The surface covered by this nanobody was a helical face of the small ribosomal subunit protein bS20 from Candidatus Glassbacteria, with polar side chains on one stretch and a mixture of acidic and basic ones on another. All structures and binding effects described here came from computation rather than measurement.

Target sequence: MAIVKSAIKRHKTSLIRNQRNRKRRSTMRTQIKNLRKLTDYESASKLLPEVISDIDKSAKARLIHKGTADRLKSRLSQFVERLRAGAKA

Starting nanobody, numbered sequentially like the target: QVQLVESGGGLVQAGGSLRLSCAASESIDNIFRMGWFRQAPGPEREFVATIRWDIGSTYYRNSVKGRFTISRDNAKNTVYLQMNNMKPEDTAVYYCAAASGPGGFDEDDYDYWGQGTQVTVSS

Modelled complex:
Amino acid sequence: MAIVKSAIKRHKTSLIRNQRNRKRRSTMRTQIKNLRKLTDYESASKLLPEVISDIDKSAKARLIHKGTADRLKSRLSQFVERLRAGAKA
Amino acid sequence: QVQLVESGGGLVQAGGSLRLSCAASESIDNIFRMGWFRQAPGPEREFVATIRWDIGSTYYRNSVKGRFTISRDNAKNTVYLQMNNMKPEDTAVYYCAAASGPGGFDEDDYDYWGQGTQVTVSS
Repeated sequence: MAIVKSAIKRHKTSLIRNQRNRKRRSTMRTQIKNLRKLTDYESASKLLPEVISDIDKSAKARLIHKGTADRLKSRLSQFVERLRAGAKA
Repeated sequence: QVQLVESGGGLVQAGGSLRLSCAASESIDNIFRMGWFRQAPGPEREFVATIRWDIGSTYYRNSVKGRFTISRDNAKNTVYLQMNNMKPEDTAVYYCAAASGPGGFDEDDYDYWGQGTQVTVSS
């Protein structure tokens, strides 16, 4: 039956997207965890852009709301800045 | 099946330089990071350096910052460790490792390992 082909294609595309979304969420969560473990400003400031990129990718994929993503990026940026202030003390 | 092959180890005098290479035997899909660990006499492997494969971000153990540089050549599936101003405490077996997940600072985060190459720094 020719009419079933489009349903099969949509199912395959959905499976690939779901796998990618699970990886994207896991990457974002682990990257946030890795950033929060760092205690020196130099390392944290280099990792922060990488984590921001991973958060933005998750927001583009609608895995998190934009407002949640913006607040999370803001809090992580403040965390890194506190490491800078602590290192100068 | 990915195989990691280290080369470039050997004997060097204190203050000298050595460059390690690690080539993957086949194309690495889904590799998130590649890095270097080392093991001196004793049971513990310690993190040395890692590089994020897609964007090139680098991270180093504090004791090697400023002396060691990790780099990559994506076209050759190869990661490098340039070791300058070497010290006797850098003496160890150096292992190349690759992680398919986003960790990368602990040896448990790495899925693929090379066989190791001996680096010896004489005083």

In the starting model, the binder's F32 and P102 lay against the polar stretch at target T27, T30 and Q31, while R33, R52, I55 and Y59 gathered around target E50. Each candidate carried substitutions in the binder and was compared with the parent, the best design up to that point.

## Candidate 1: F32->Y

With F32->Y in place, predicted binding fell. In the parent, this CDR1 phenylalanine rested against target T27 and Q31, but the tyrosine variant could not be placed reliably. Tyrosine adds only a hydroxyl, so the site may have lacked room or a hydrogen-bond partner for it.

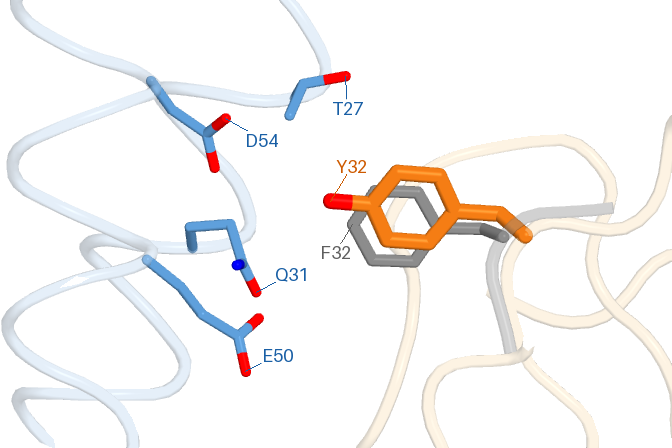
F32->Y near target T27, Q31, E50 and D54, with the old side chain gray, the new one orange and target residues blue. In every panel, a dashed line is a polar contact in that particular model; the text follows the consensus of the predictions, so the two can differ.

## Candidate 2: Y59->N

As for Y59->N, the binder ended up binding better in the model. The CDR2 tyrosine had leaned on target K46 and hydrogen-bonded to E50; asparagine kept only the K46 contact. Elsewhere, the binder's Y60 gained a backbone hydrogen bond to K46 and F105 settled against target K46 and L47, while framework K65 lost its salt bridge to target E42. The shorter side chain probably allowed a snugger seating around K46. This candidate became the parent.

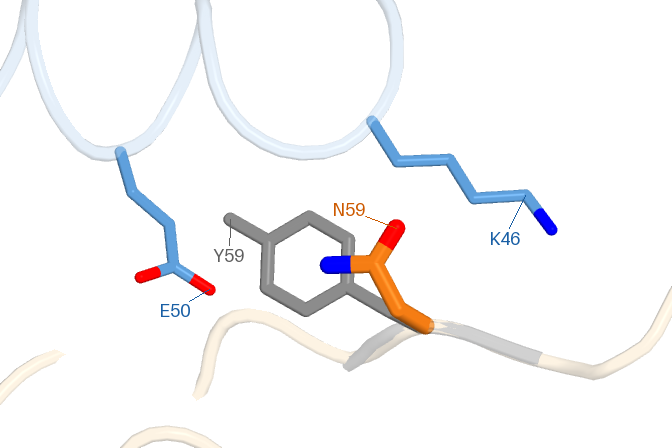
Y59->N beside target K46 and E50, with the old binder laid onto the new pose.

## Candidate 3: R33->G and R52->F

Per the model, R33->G with R52->F probably lowered affinity a great deal. R33 in CDR1 and R52 in CDR2 had both formed salt bridges with target E50, and R52 also paired with target D54. Without them, no dependable binding geometry emerged. Stripping both positive charges from an acidic patch was the likely cause, though their shares could not be separated.

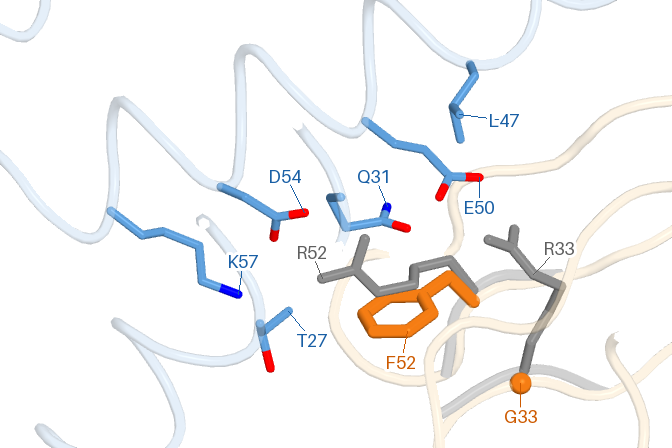
R33->G and R52->F laid onto the parent's pose, near target L47, E50, D54 and K57.

## Candidate 4: R33->K

R33->K made the nanobody a poorer predicted binder. Lysine preserved the charge, yet lost the salt bridge to target E50 and found no other lasting contact. Charge alone therefore seemed insufficient: arginine's longer reach and flat guanidinium group, which can donate two hydrogen bonds to a carboxylate, probably mattered.

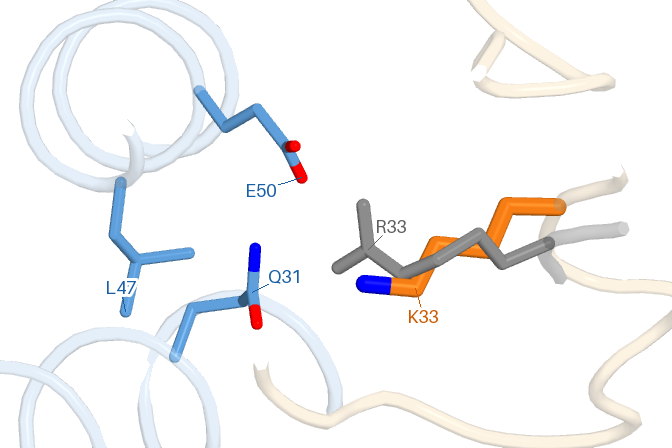
R33->K near target Q31, L47 and E50.

## Candidate 5: N59->H and F105->D

With N59->H and F105->D in place, computed binding dropped sharply. Both original residues had touched target K46, and F105 in CDR3 also covered L47. The variant's position on the target was uncertain. A carboxylate would be a poor neighbor for leucine, and histidine may have crowded K46, but neither substitution was tested alone.

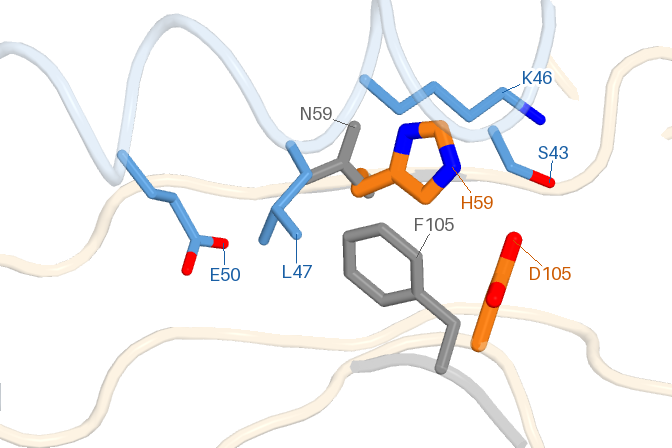
N59->H and F105->D laid onto the parent's pose, near target S43, K46, L47 and E50.

## Candidate 6: P102->I and F105->L

As for P102->I with F105->L, the binder was expected to bind about as well as before. In CDR3, isoleucine kept proline's contacts with target T27 and T30 and added Q31, while leucine held K46 but no longer reached L47. The binder's N59 also gained a hydrogen bond to target E50. Gains and losses may have cancelled, and the parent was retained.

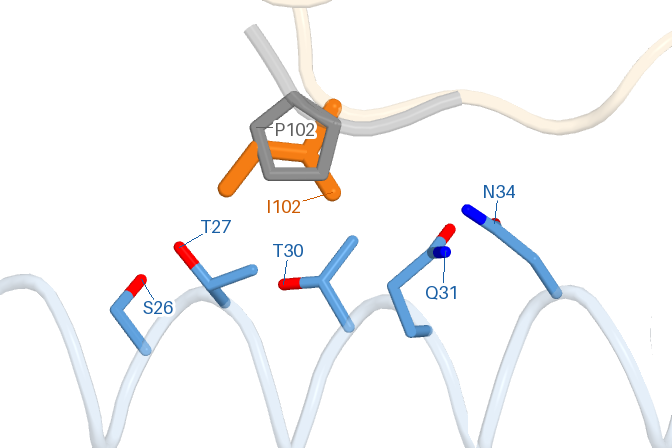
P102->I near target T27, T30, Q31 and N34.

## Candidate 7: D54->A and I55->Y

Per the model, D54->A with I55->Y probably weakened affinity severely. The binder's D54 in CDR2 had formed a salt bridge with target K57, and I55 had just grazed target E50, S53 and K57. The variant had no convincing docked arrangement. The missing charge, the bulkier ring or both could have been responsible.

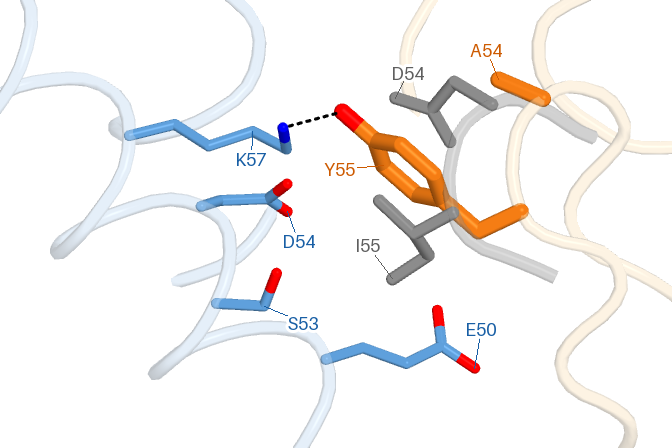
D54->A and I55->Y near target E50, S53, D54 and K57.

## Candidate 8: G104->L and D106->G

G104->L with D106->G made the binder grip the target better in the prediction. Neither CDR3 position had made a persistent contact. Leucine now lay against target N34, while G106 still had no partner. The added packing was the visible explanation, although losing a charge or loosening the loop at 106 might also have helped. Both substitutions were carried forward.

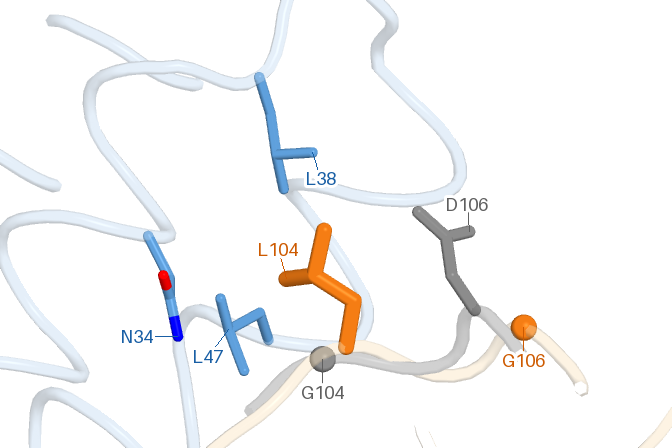
G104->L and D106->G near target N34, L38 and L47.

## Candidate 9: N30->K and G103->Y

With N30->K and G103->Y in place, modelled binding fell steeply. In CDR1, lysine lost asparagine's faint contact with target K23. In CDR3, glycine had brushed target Q31 and N34, and tyrosine only brushed N34. The binder's F32 also came off target Q31, and P102 off T27. A ring in place of glycine may have pushed the loops away, or the new lysine may have been repelled by K23.

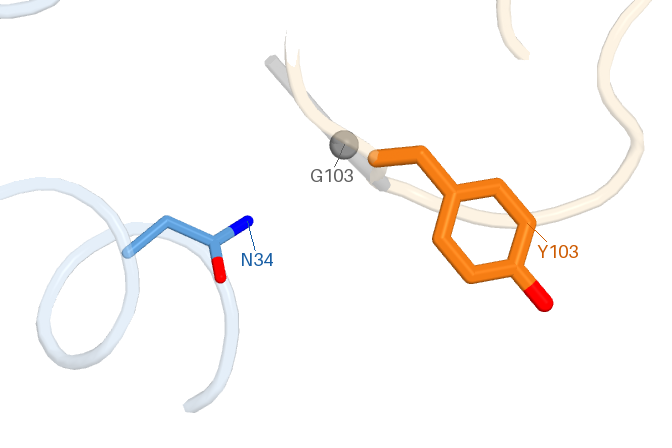
G103->Y beside target N34.

## Candidate 10: F32->L and L104->I

As for F32->L with L104->I, the binder ended up far worse in predicted binding. F32 had covered target T27 and Q31, and L104 had met N34; afterwards the complex could not be modelled with confidence. Both substitutions stayed hydrophobic, which suggested that shape mattered at one or both positions.

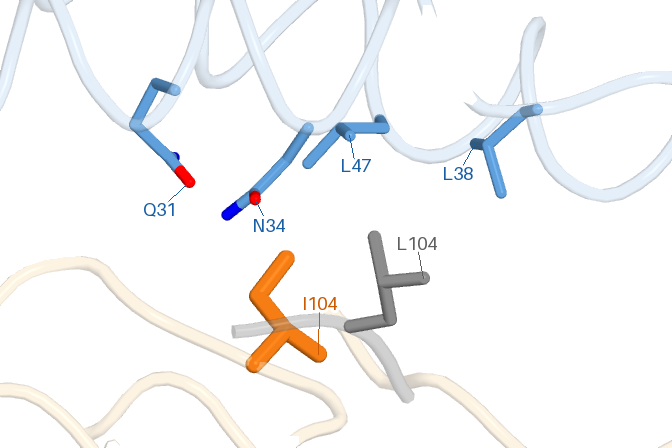
L104->I near target Q31, N34, L38 and L47.

## Candidate 11: R33->I and R52->Q

Per the model, R33->I with R52->Q probably cost much of the affinity. Neither replacement could form the arginines' salt bridges to target E50 and D54, and no well-defined complex was found. Glutamine can donate hydrogen bonds, but that apparently could not make up for losing both charges.

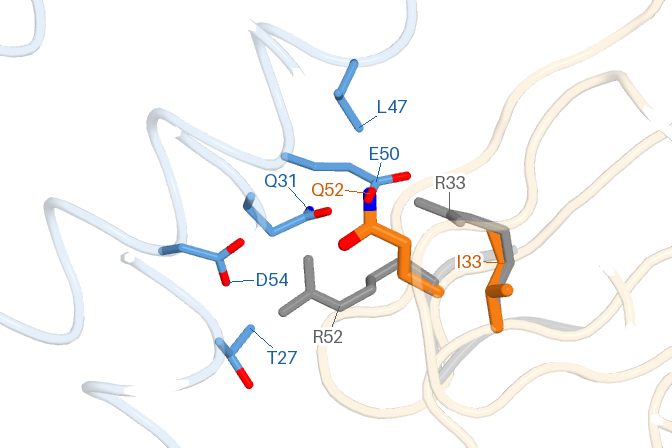
R33->I and R52->Q laid onto the parent's pose, near target L47, E50 and D54.

## Candidate 12: R52->I and F105->I

R52->I with F105->I made predicted binding much weaker. The pair removed R52's salt bridges to target E50 and D54, along with the ring covering K46 and L47, and the binding mode became uncertain. Since leucine had been tolerated at 105 in candidate 6, the arginine was the likelier culprit, although isoleucine's different branching left room for doubt.

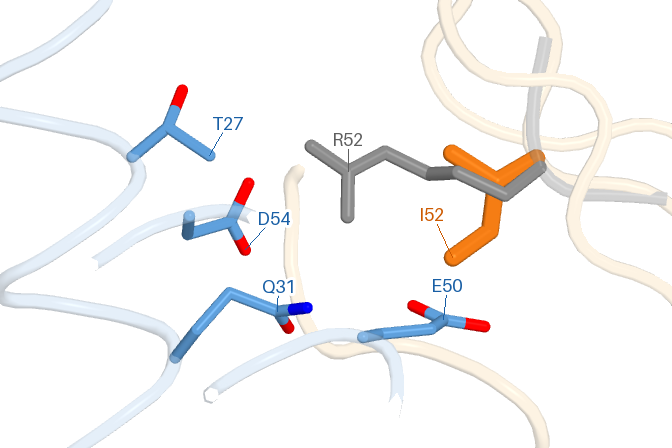
R52->I laid onto the parent's pose, near target T27, Q31, E50 and D54.

## Candidate 13: I31->F

With I31->F in place, computed binding stayed level. Neither side chain at this CDR1 position engaged the target consistently, so the ring presumably had nothing to gain or disturb, despite sitting next to the binder's F32. The parent was kept.

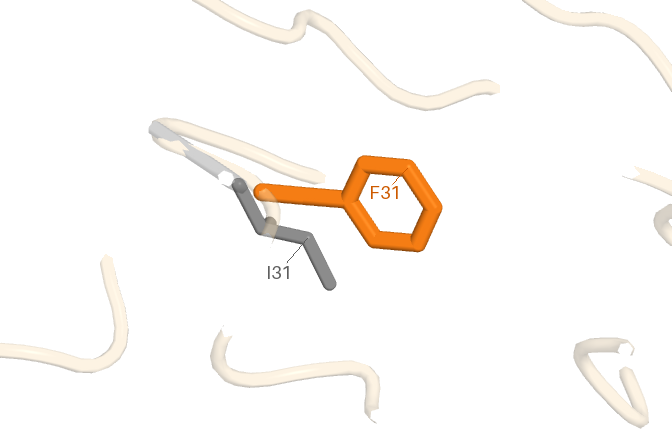
I31->F, with no target residue close enough to be drawn.

## Candidate 14: F32->I and P102->H

As for F32->I with P102->H, the binder ended up binding far worse in the model. The original residues had together covered target T27, T30 and Q31, and the variant gave no trustworthy placement. Changing both sides of this small patch probably spoiled its fit, but neither substitution could be blamed alone.

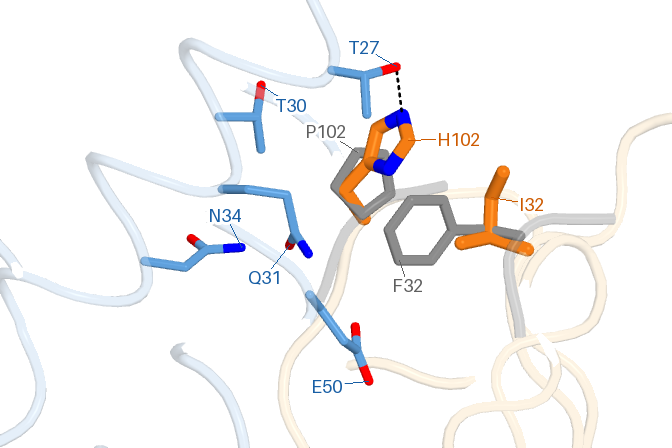
F32->I and P102->H near target T27, T30, Q31 and N34.

## Candidate 15: W53->I and D108->S

Per the model, W53->I with D108->S probably boosted affinity. Neither position 53 in CDR2 nor 108 in CDR3 held a stable contact before or after, and the binder's F32 actually lost its packing against target T27. The contacts did not explain the gain; an indirect effect on loop shape or charge was possible. This candidate became the parent.

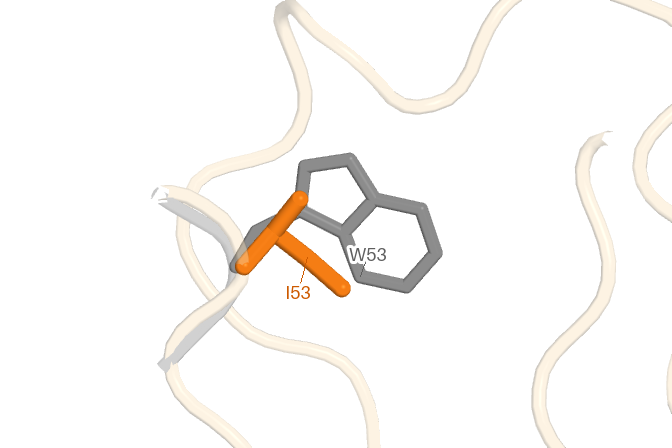
W53->I, with no target residue close enough to be drawn.

## Candidate 16: F32->N

F32->N made the binder's predicted hold on the target much weaker. Phenylalanine had rested on target Q31, whereas asparagine only skimmed T27. The binder's S57 moved against target E50, but F105 lost L47. Although this patch was polar, it seemed to favor a broad nonpolar ring over a small amide.

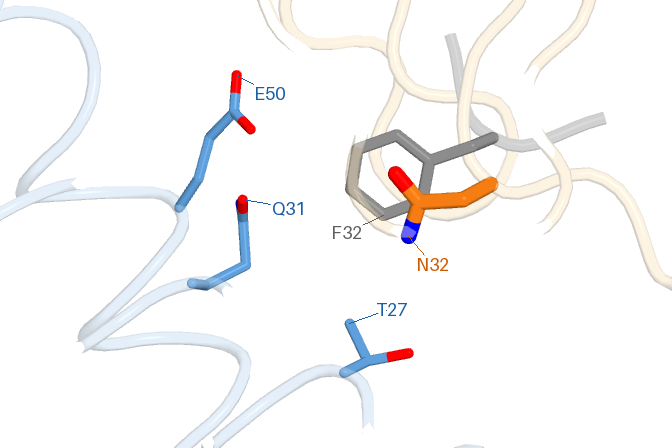
F32->N near target T27, Q31 and E50.

## The resulting design

The best design was candidate 15, which carried W53->I, Y59->N, G104->L, D106->G and D108->S. It was predicted to bind far better than the starting nanobody, with moderate confidence in the modelled interface.

Final sequence: QVQLVESGGGLVQAGGSLRLSCAASESIDNIFRMGWFRQAPGPEREFVATIRIDIGSTNYRNSVKGRFTISRDNAKNTVYLQMNNMKPEDTAVYYCAAASGPGLFGESDYDYWGQGTQVTVSS

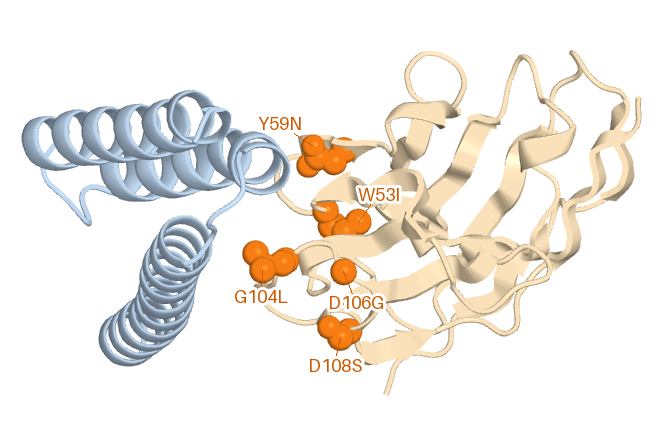
The whole final complex, with the target pale blue, the binder pale orange and side chains that differ from the start as orange spheres.

## What the target wanted

The predictions favored two arginines, R33 and R52, facing target E50, with R52 also reaching target D54. The binder's own D54 paired with target K57, and I55 lay against E50. This arrangement persisted even though R52 sat near target K57 and the two D54 residues were close together. Lysine was an inadequate replacement at 33, and every candidate lacking R52 fared far worse, though each carried a second substitution.

Around that charged center, the models favored carefully shaped packing: phenylalanine at 32 on target Q31, proline at 102 on T27 and T30, leucine at 104 on N34, and phenylalanine at 105 on K46 and L47. Isoleucine at 102 and leucine at 105 were tolerated together. At 59, asparagine was preferred to tyrosine, and in the final model it packed against target K46 and hydrogen-bonded to its backbone.

The predictions argued most directly against replacing F32 or R33, even with close relatives. Paired substitutions also cautioned, less certainly, against bulky rings at 55 or 103, an acid at 105, and losing the binder's D54.